User: The target is the ascorbate-specific PTS system EIIA component from Brachyspira.

Target sequence: MNILSKNNIMIVEQVNDWKEAVKLSVEMLINNGSVKPEYLTNIYKNVEELGPYMLLCPEVVMPHCRPEDGALNKSISLLKLNKPVKFFDNDTYLYISISAIDSDSHIDYIQNIVKVISEDELLQSLLKAKDIDTIFNIFNGL

Starting minibinder: MKEEMKKILKKFMKEVRKKLKKDKDDKKDDEKDKREEYVIKEQLLIAEVFLEEAKKKKRSESKLKFRFKQIMKLKKEI

In silico complex, binder last:
Amino acid sequence: MNILSKNNIMIVEQVNDWKEAVKLSVEMLINNGSVKPEYLTNIYKNVEELGPYMLLCPEVVMPHCRPEDGALNKSISLLKLNKPVKFFDNDTYLYISISAIDSDSHIDYIQNIVKVISEDELLQSLLKAKDIDTIFNIFNGL
Amino acid sequence: MKEEMKKILKKFMKEVRKKLKKDKDDKKDDEKDKREEYVIKEQLLIAEVFLEEAKKKKRSESKLKFRFKQIMKLKKEI
Repeated sequence: MNILSKNNIMIVEQVNDWKEAVKLSVEMLINNGSVKPEYLTNIYKNVEELGPYMLLCPEVVMPHCRPEDGALNKSISLLKLNKPVKFFDNDTYLYISISAIDSDSHIDYIQNIVKVISEDELLQSLLKAKDIDTIFNIFNGL
Repeated sequence: MKEEMKKILKKFMKEVRKKLKKDKDDKKDDEKDKREEYVIKEQLLIAEVFLEEAKKKKRSESKLKFRFKQIMKLKKEI
């Protein structure tokens, strides 16, 4: 049962700011046809108006917005930074973007993400990962 | 401490749900208000998932503390 495709995992050394991290992560969903380009713009608008609503824990951000703000299909992507970028008061490493058109898929993604990042050893393994296979195996229960 | 933090989070979540219900009755068709409602409901959902996970596995006390701080920050902004 593979919730995260290897094609939707990207590891980069560093980015200039959190907006670049969100862009790279969400672009994987744009490129696979799961969200419209405005999904990204709407995420930025939400952060500007409502604050860092997509922050799951100090290290992990989950870019997303309402289905009506550009979701076309259910999908998930993961961007891992080798060097963190500041998001508000936090040094962040993982940008896990999700889209869903129904609440069951939305809740399922959140549950799977929280299951992994709540386990300190799994989170540390993600933060230290050097290849896509390691990230893929952690998220898919291997 | 973990149990006390869970009680505080649940009380806060209950208070927020109550406020959302009131605002819905008083307001009409404001797109910004709808996005605020979405964000608040999302924070409640995320907090519930973290609480449930912490209950199952005896871990993530730091994650619960983080959820509490995040919710308090958003309460001030919203």

Advisor: All structures and effects on binding here are computed from a model's assessment of the interface, not measured.

User: In the first trial, where does the binder's Y38->P/E53->K variant stand relative to the starting design?

Advisor: Far behind, by prediction, so the start remains the parent. On the binder's second helix, Y38 lies against target H64, C65 and R66, and E53 against target V114 and K115. The variant has no reliable pose to inspect. Proline removes the ring and may disrupt the helix, but neither swap is tested alone.

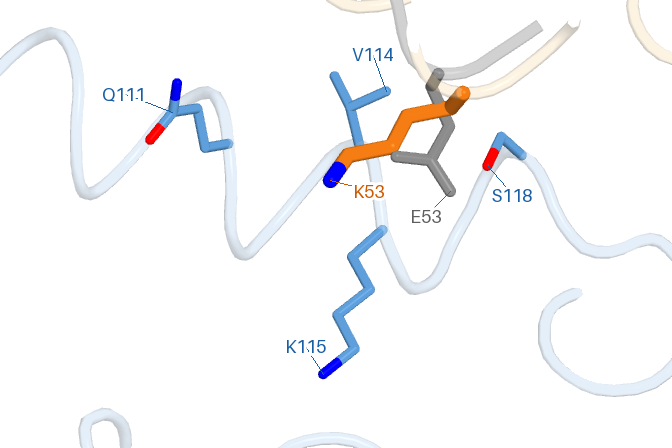
E53->K, with the old side chain gray, the new one orange, and target Q111, V114, K115 and S118 blue. Dashes in these pictures mark polar contacts in a single prediction; the description keeps to bonds found in a majority of the models.

User: Could R35->K/Q70->E weaken the interaction?

Advisor: Unlikely; predicted binding stays similar, and the parent is kept. In the second helix, binder R35 hydrogen-bonds to target N46 and forms a salt bridge with target E49. Lysine loses both here but still rests on target R66. Binder Q70, in the third helix, has little contact to lose. A new salt bridge from binder K63 to target E59 may offset the losses.

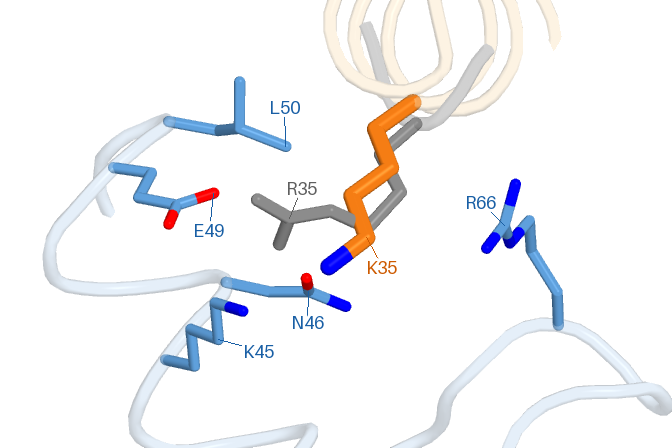
R35->K beside target K45, N46, E49 and R66.

User: Is binding better after K57->G/L74->Y, or not?

Advisor: Better, the prediction says, and this becomes the parent. Binder L74, on the third helix, only grazes target L50, whereas tyrosine lies against target Y53 and hydrogen-bonds to the backbone of both residues. The loop swap removes faint contacts with target K115 and E119, and binder R59 loses its salt bridge to E119. The tyrosine's reach and hydroxyl are the likelier source of the gain, though glycine may help the loop turn.

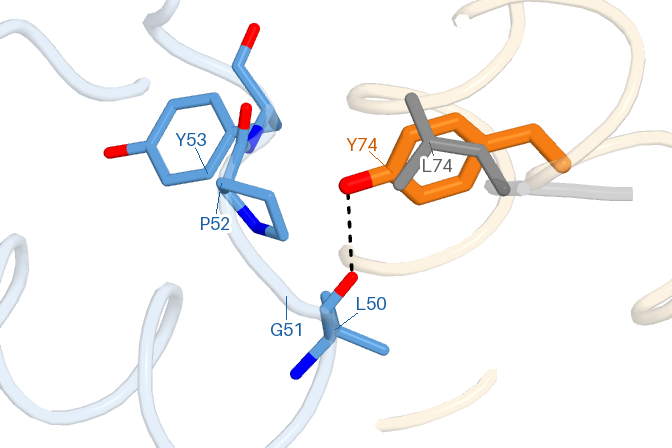
L74->Y beside target L50, G51, P52 and Y53.

User: What's the binding outcome of E36->I/F50->L?

Advisor: No meaningful shift is predicted, so neither swap is kept. Both sit in the binder's second helix. Isoleucine touches target L50 just as glutamate does. Binder F50 spans target V114 and I117, while the smaller leucine reaches only V114, a loss that seems tolerable in this pairing.

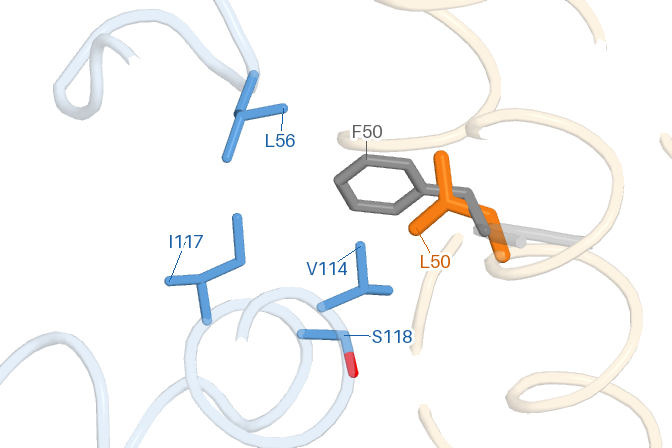
F50->L with target L56, V114, I117 and S118.

User: Does L45->M/F50->M outperform the parent at binding?

Advisor: No, it is predicted to underperform, and the parent stays. Methionine at binder position 45 keeps target I107 and I110 and adds H106; at 50 it keeps target V114 but loses I117. Leucine at 50 also loses I117 without an overall penalty, so the contacts don't readily explain the drop. Ordering two flexible side chains may be costly.

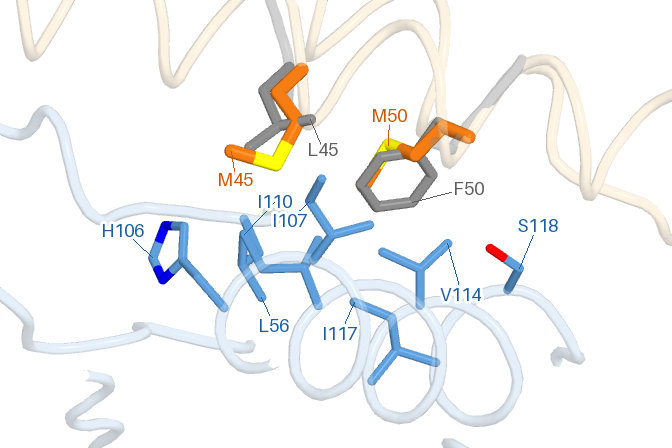
L45->M/F50->M with target H106, I107, I110, V114 and I117.

User: Where does V39->L/Q43->M stand against the parent?

Advisor: Behind it in predicted binding, so it is dropped. Leucine adds target N46 to the second helix's contacts with target L50 and Y53, but methionine cannot replace the hydrogen bond from binder Q43 to the Y53 backbone. Binder Y74 loses its bond there too, suggesting that this stretch of the target prefers polar partners to extra hydrophobic bulk.

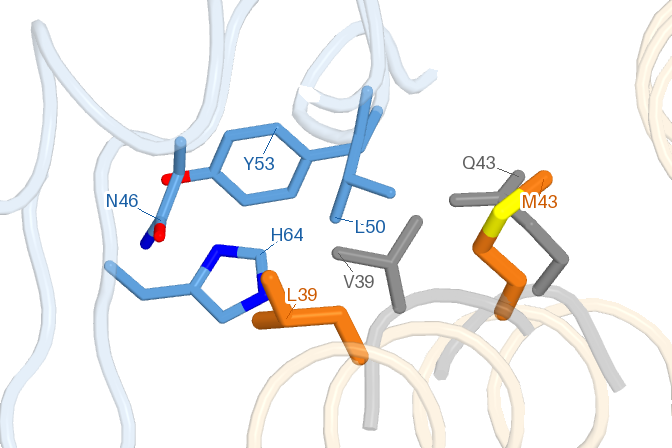
V39->L/Q43->M near target N46, L50, Y53 and H64.

User: Could I46->Y/R59->H weaken the interaction?

Advisor: Unlikely; it is expected to stay similar, and the parent carries on. Tyrosine at binder position 46 keeps target L56 and I110, reaches M62 and hydrogen-bonds to H64. Histidine, in the third helix, settles against target S118. Meanwhile, binder E42 loses its packing against target H64, and binder Q70 its bond to the target P52 backbone, so gains and losses may cancel.

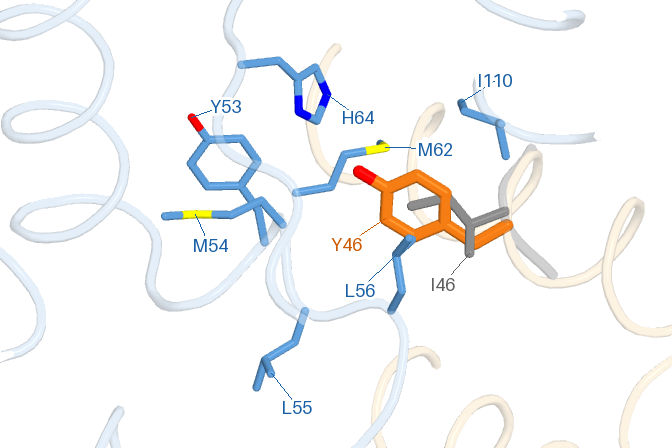
I46->Y among target L56, M62, H64 and I110.

User: Is binding better after R35->Q/R67->L?

Advisor: No, it is predicted to be far worse, and both swaps are discarded. Glutamine still touches target R66 but loses the salt bridge to E49 and the hydrogen bond to N46. On the third helix, binder R67 donates hydrogen bonds to the backbone of target L55 and L56, which leucine's side chain cannot do. Binder E42 also loses its bond to target H64. Since the earlier lysine at 35 sheds the same bonds with little net effect, losing R67 may matter more.

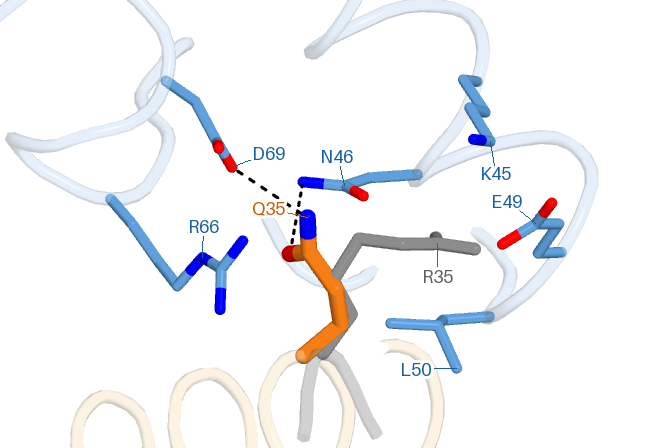
R35->Q beside target N46, E49 and R66.

User: What does V49->A/Y74->D do to binding?

Advisor: A reduction is predicted, leaving the parent in place. Binder V49 nestles against target I110, Q111 and V114, while alanine reaches only V114. Aspartate at 74 makes no lasting contact, giving up the tyrosine's bonds to the backbone of target L50 and Y53. Both shorter side chains plausibly contribute.

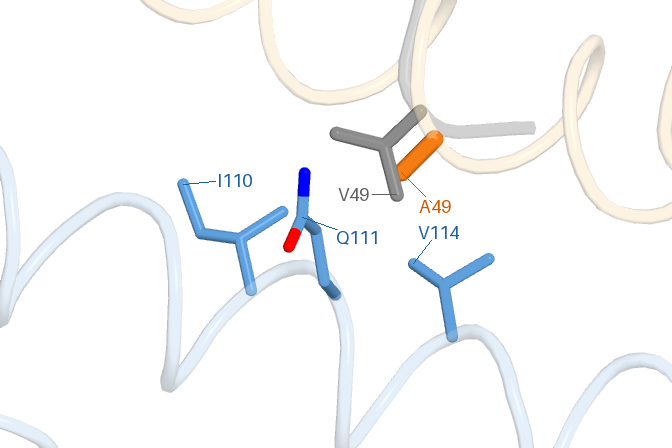
V49->A facing target I110, Q111 and V114.

User: Does E53->K/K63->I outperform the parent?

Advisor: Yes, in the prediction, and it becomes the new parent. Lysine at binder position 53 keeps target V114 and trades K115 for Q111. In the third helix, isoleucine at 63 rests on target S118, giving up C57 and a salt bridge to D120. New salt bridges join binder K55 to target E119 and binder R59 to target E59, so the benefit may come from neighbors settling differently. E53->K is also part of the first trial, which casts more suspicion on the proline there.

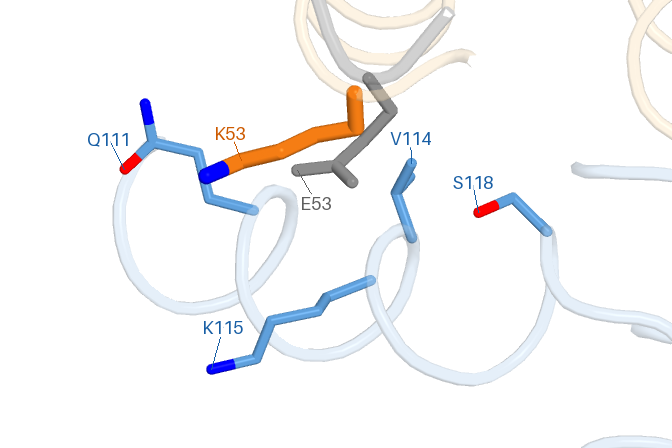
E53->K alongside target Q111, V114, K115 and S118.

User: Where does R35->K/E42->D stand relative to that parent?

Advisor: Ahead in predicted binding, and both swaps carry forward. This time lysine at 35 keeps the hydrogen bond to target N46 and the salt bridge to E49, and its charge is no longer close to that of target R66. Aspartate at 42, also in the second helix, bonds to target H64 and H106 as glutamate does, though it no longer packs against H106. Less repulsion, or a less flexible acid holding the same bonds, could explain the gain.

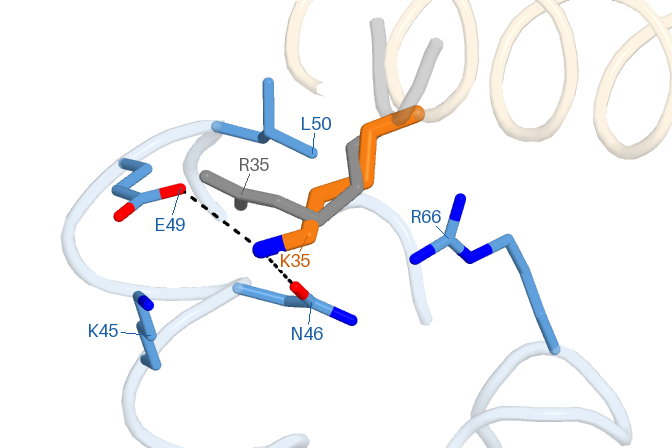
R35->K with target K45, N46, E49 and R66.

User: Could L45->K/I63->K weaken the interaction?

Advisor: Yes, it is predicted to, so the parent stays. Lysine at binder position 45 leaves the hydrophobic target pair I107 and I110 to touch H106 and hydrogen-bond to S103. Lysine at 63 regains target C57, but binder R59 loses its hold on target I117 and L123. Lost nonpolar contact at either site may be responsible.

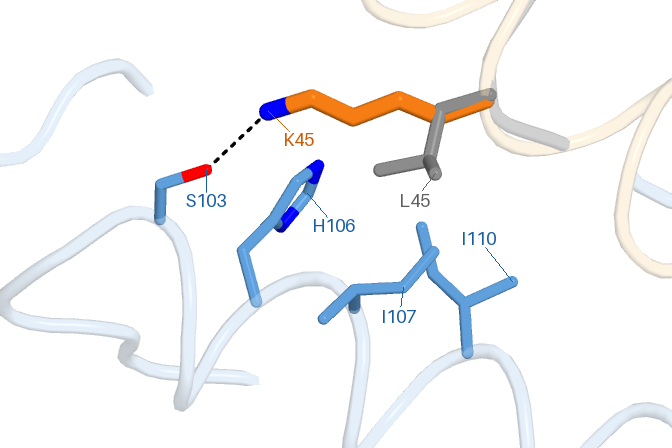
L45->K near target S103, H106, I107 and I110.

User: Is binding better after K34->E/K56->E, or not?

Advisor: Not better; the prediction is essentially unchanged, and the parent is retained. Binder position 34, in the second helix, only brushes target R66 with either charge, and loop position 56 has no persistent contact. Both probably lie too far out for charge reversal to matter.

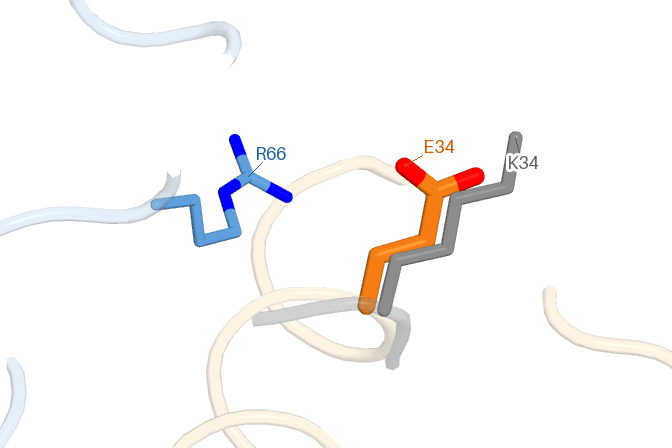
K34->E near target R66.

User: What's the binding outcome of R59->A/I63->K?

Advisor: A predicted reduction, so the pair is set aside. Binder R59 forms a salt bridge with target E59, bonds to the target I117 backbone and lies along D120 and L123. Alanine loses all of that. Lysine at 63 recovers target C57 and the salt bridge to D120, apparently too little to compensate.

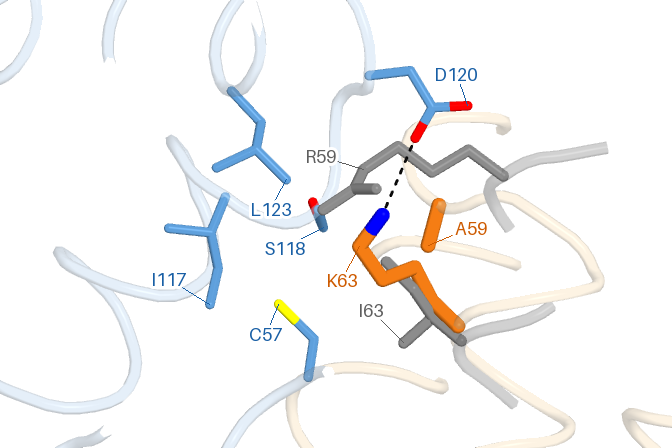
R59->A/I63->K, with the old binder laid onto the new pose, near target C57, I117, D120 and L123.

User: Does I63->K/F68->I outperform the parent?

Advisor: No, its computed binding is weaker, and the parent holds. Lysine at 63 touches target C57 instead of S118. Binder F50 loses target S118, and binder R59 again loses target I117 and L123. Binder position 68 has no stable contact either way, which points toward the lysine, although an effect of F68->I on the binder's fold remains possible.

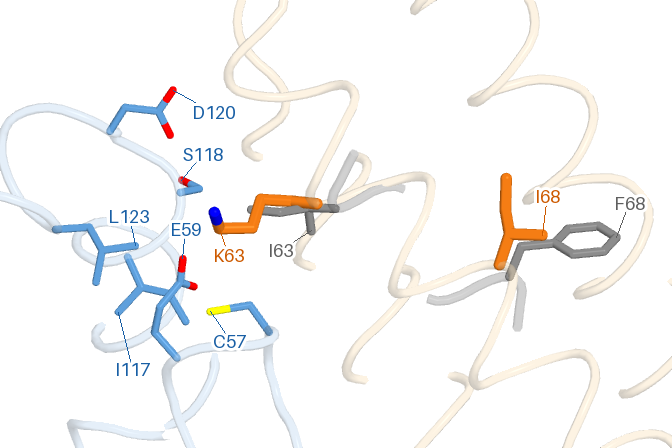
I63->K/F68->I with target C57, I117, S118 and L123.

User: Where does D42->E/E52->N stand against the parent?

Advisor: Behind it, as modelled, so it is not kept. Glutamate still bonds to target H64 and H106, but binder Y38 loses target C65 while gaining a bond to H64, and binder F50 loses target L56. Binder E52 only skims target Q111, and asparagine makes no lasting contact. Together with the earlier E42->D trial, this suggests the shorter acid seats the helix better, though neither trial isolates it.

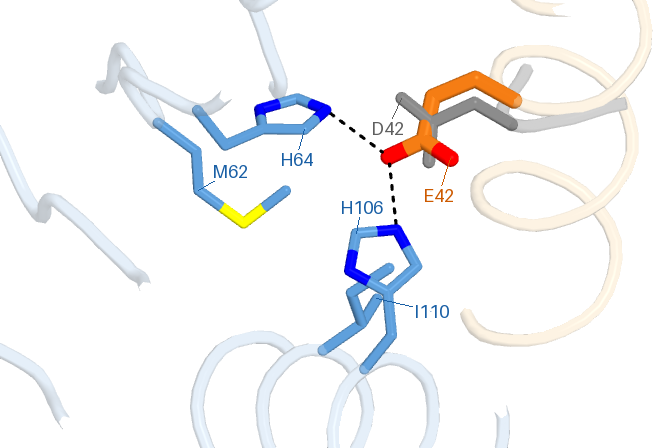
D42->E beside target M62, H64, H106 and I110.

User: Could F66->H/Y74->H weaken the interaction?

Advisor: Yes, the predicted loss is large, and the parent stays. Binder F66 covers target L55, L56, C57 and P58, while histidine keeps only L55. Histidine at 74 scarcely reaches target L50 and Y53 and loses the bonds to their backbone. These smaller, polar rings seem unable to anchor the third helix as well, though their shares of the loss are unknown.

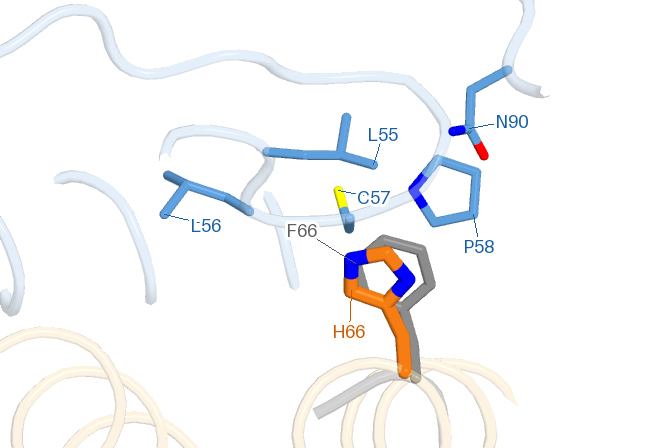
F66->H against target L55, L56, C57 and P58.

User: Which design comes out best overall?

Advisor: The one carrying R35->K/E42->D/E53->K/K57->G/K63->I/L74->Y. It is predicted to bind far better than the start, with a confidently modelled interface.

Final sequence: MKEEMKKILKKFMKEVRKKLKKDKDDKKDDEKDKKEEYVIKDQLLIAEVFLEKAKKGKRSESILKFRFKQIMKYKKEI

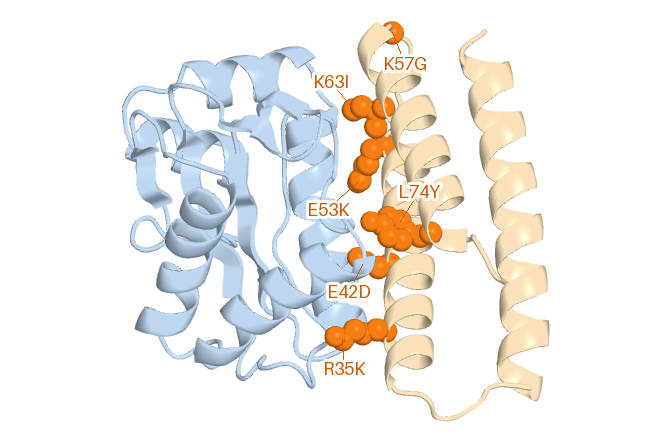
The whole final complex, with the target pale blue, the binder pale orange, and side chains that differ from the start as orange spheres.

User: What does this target want from a binder?

Advisor: The predictions favor two helices that combine hydrophobic packing with well-placed polar groups. On the binder's second helix, that means a positive residue at 35 for target E49, tyrosine at 38 against target H64 to R66, a short acid at 42 for target H64 and H106, and a hydrogen-bonding side chain at 43 for the target Y53 backbone. Hydrophobic residues at binder 45, 46, 49 and 50 cover target L56, I107, I110, V114 and I117, with some apparent latitude at 46 and 50.

On the third helix, they favor arginine at 59 with isoleucine at 63, phenylalanine at 66 over target L55 to P58, and arginine at 67 and tyrosine at 74 to bond with the target's backbone.

They disfavor variants with proline at binder 38, lysine at 45 or 63, methionine at 43 or at both 45 and 50, alanine at 49 or 59, leucine at 67, or smaller polar residues at 66 and 74. Because the swaps come in pairs, each single-position preference is an inference.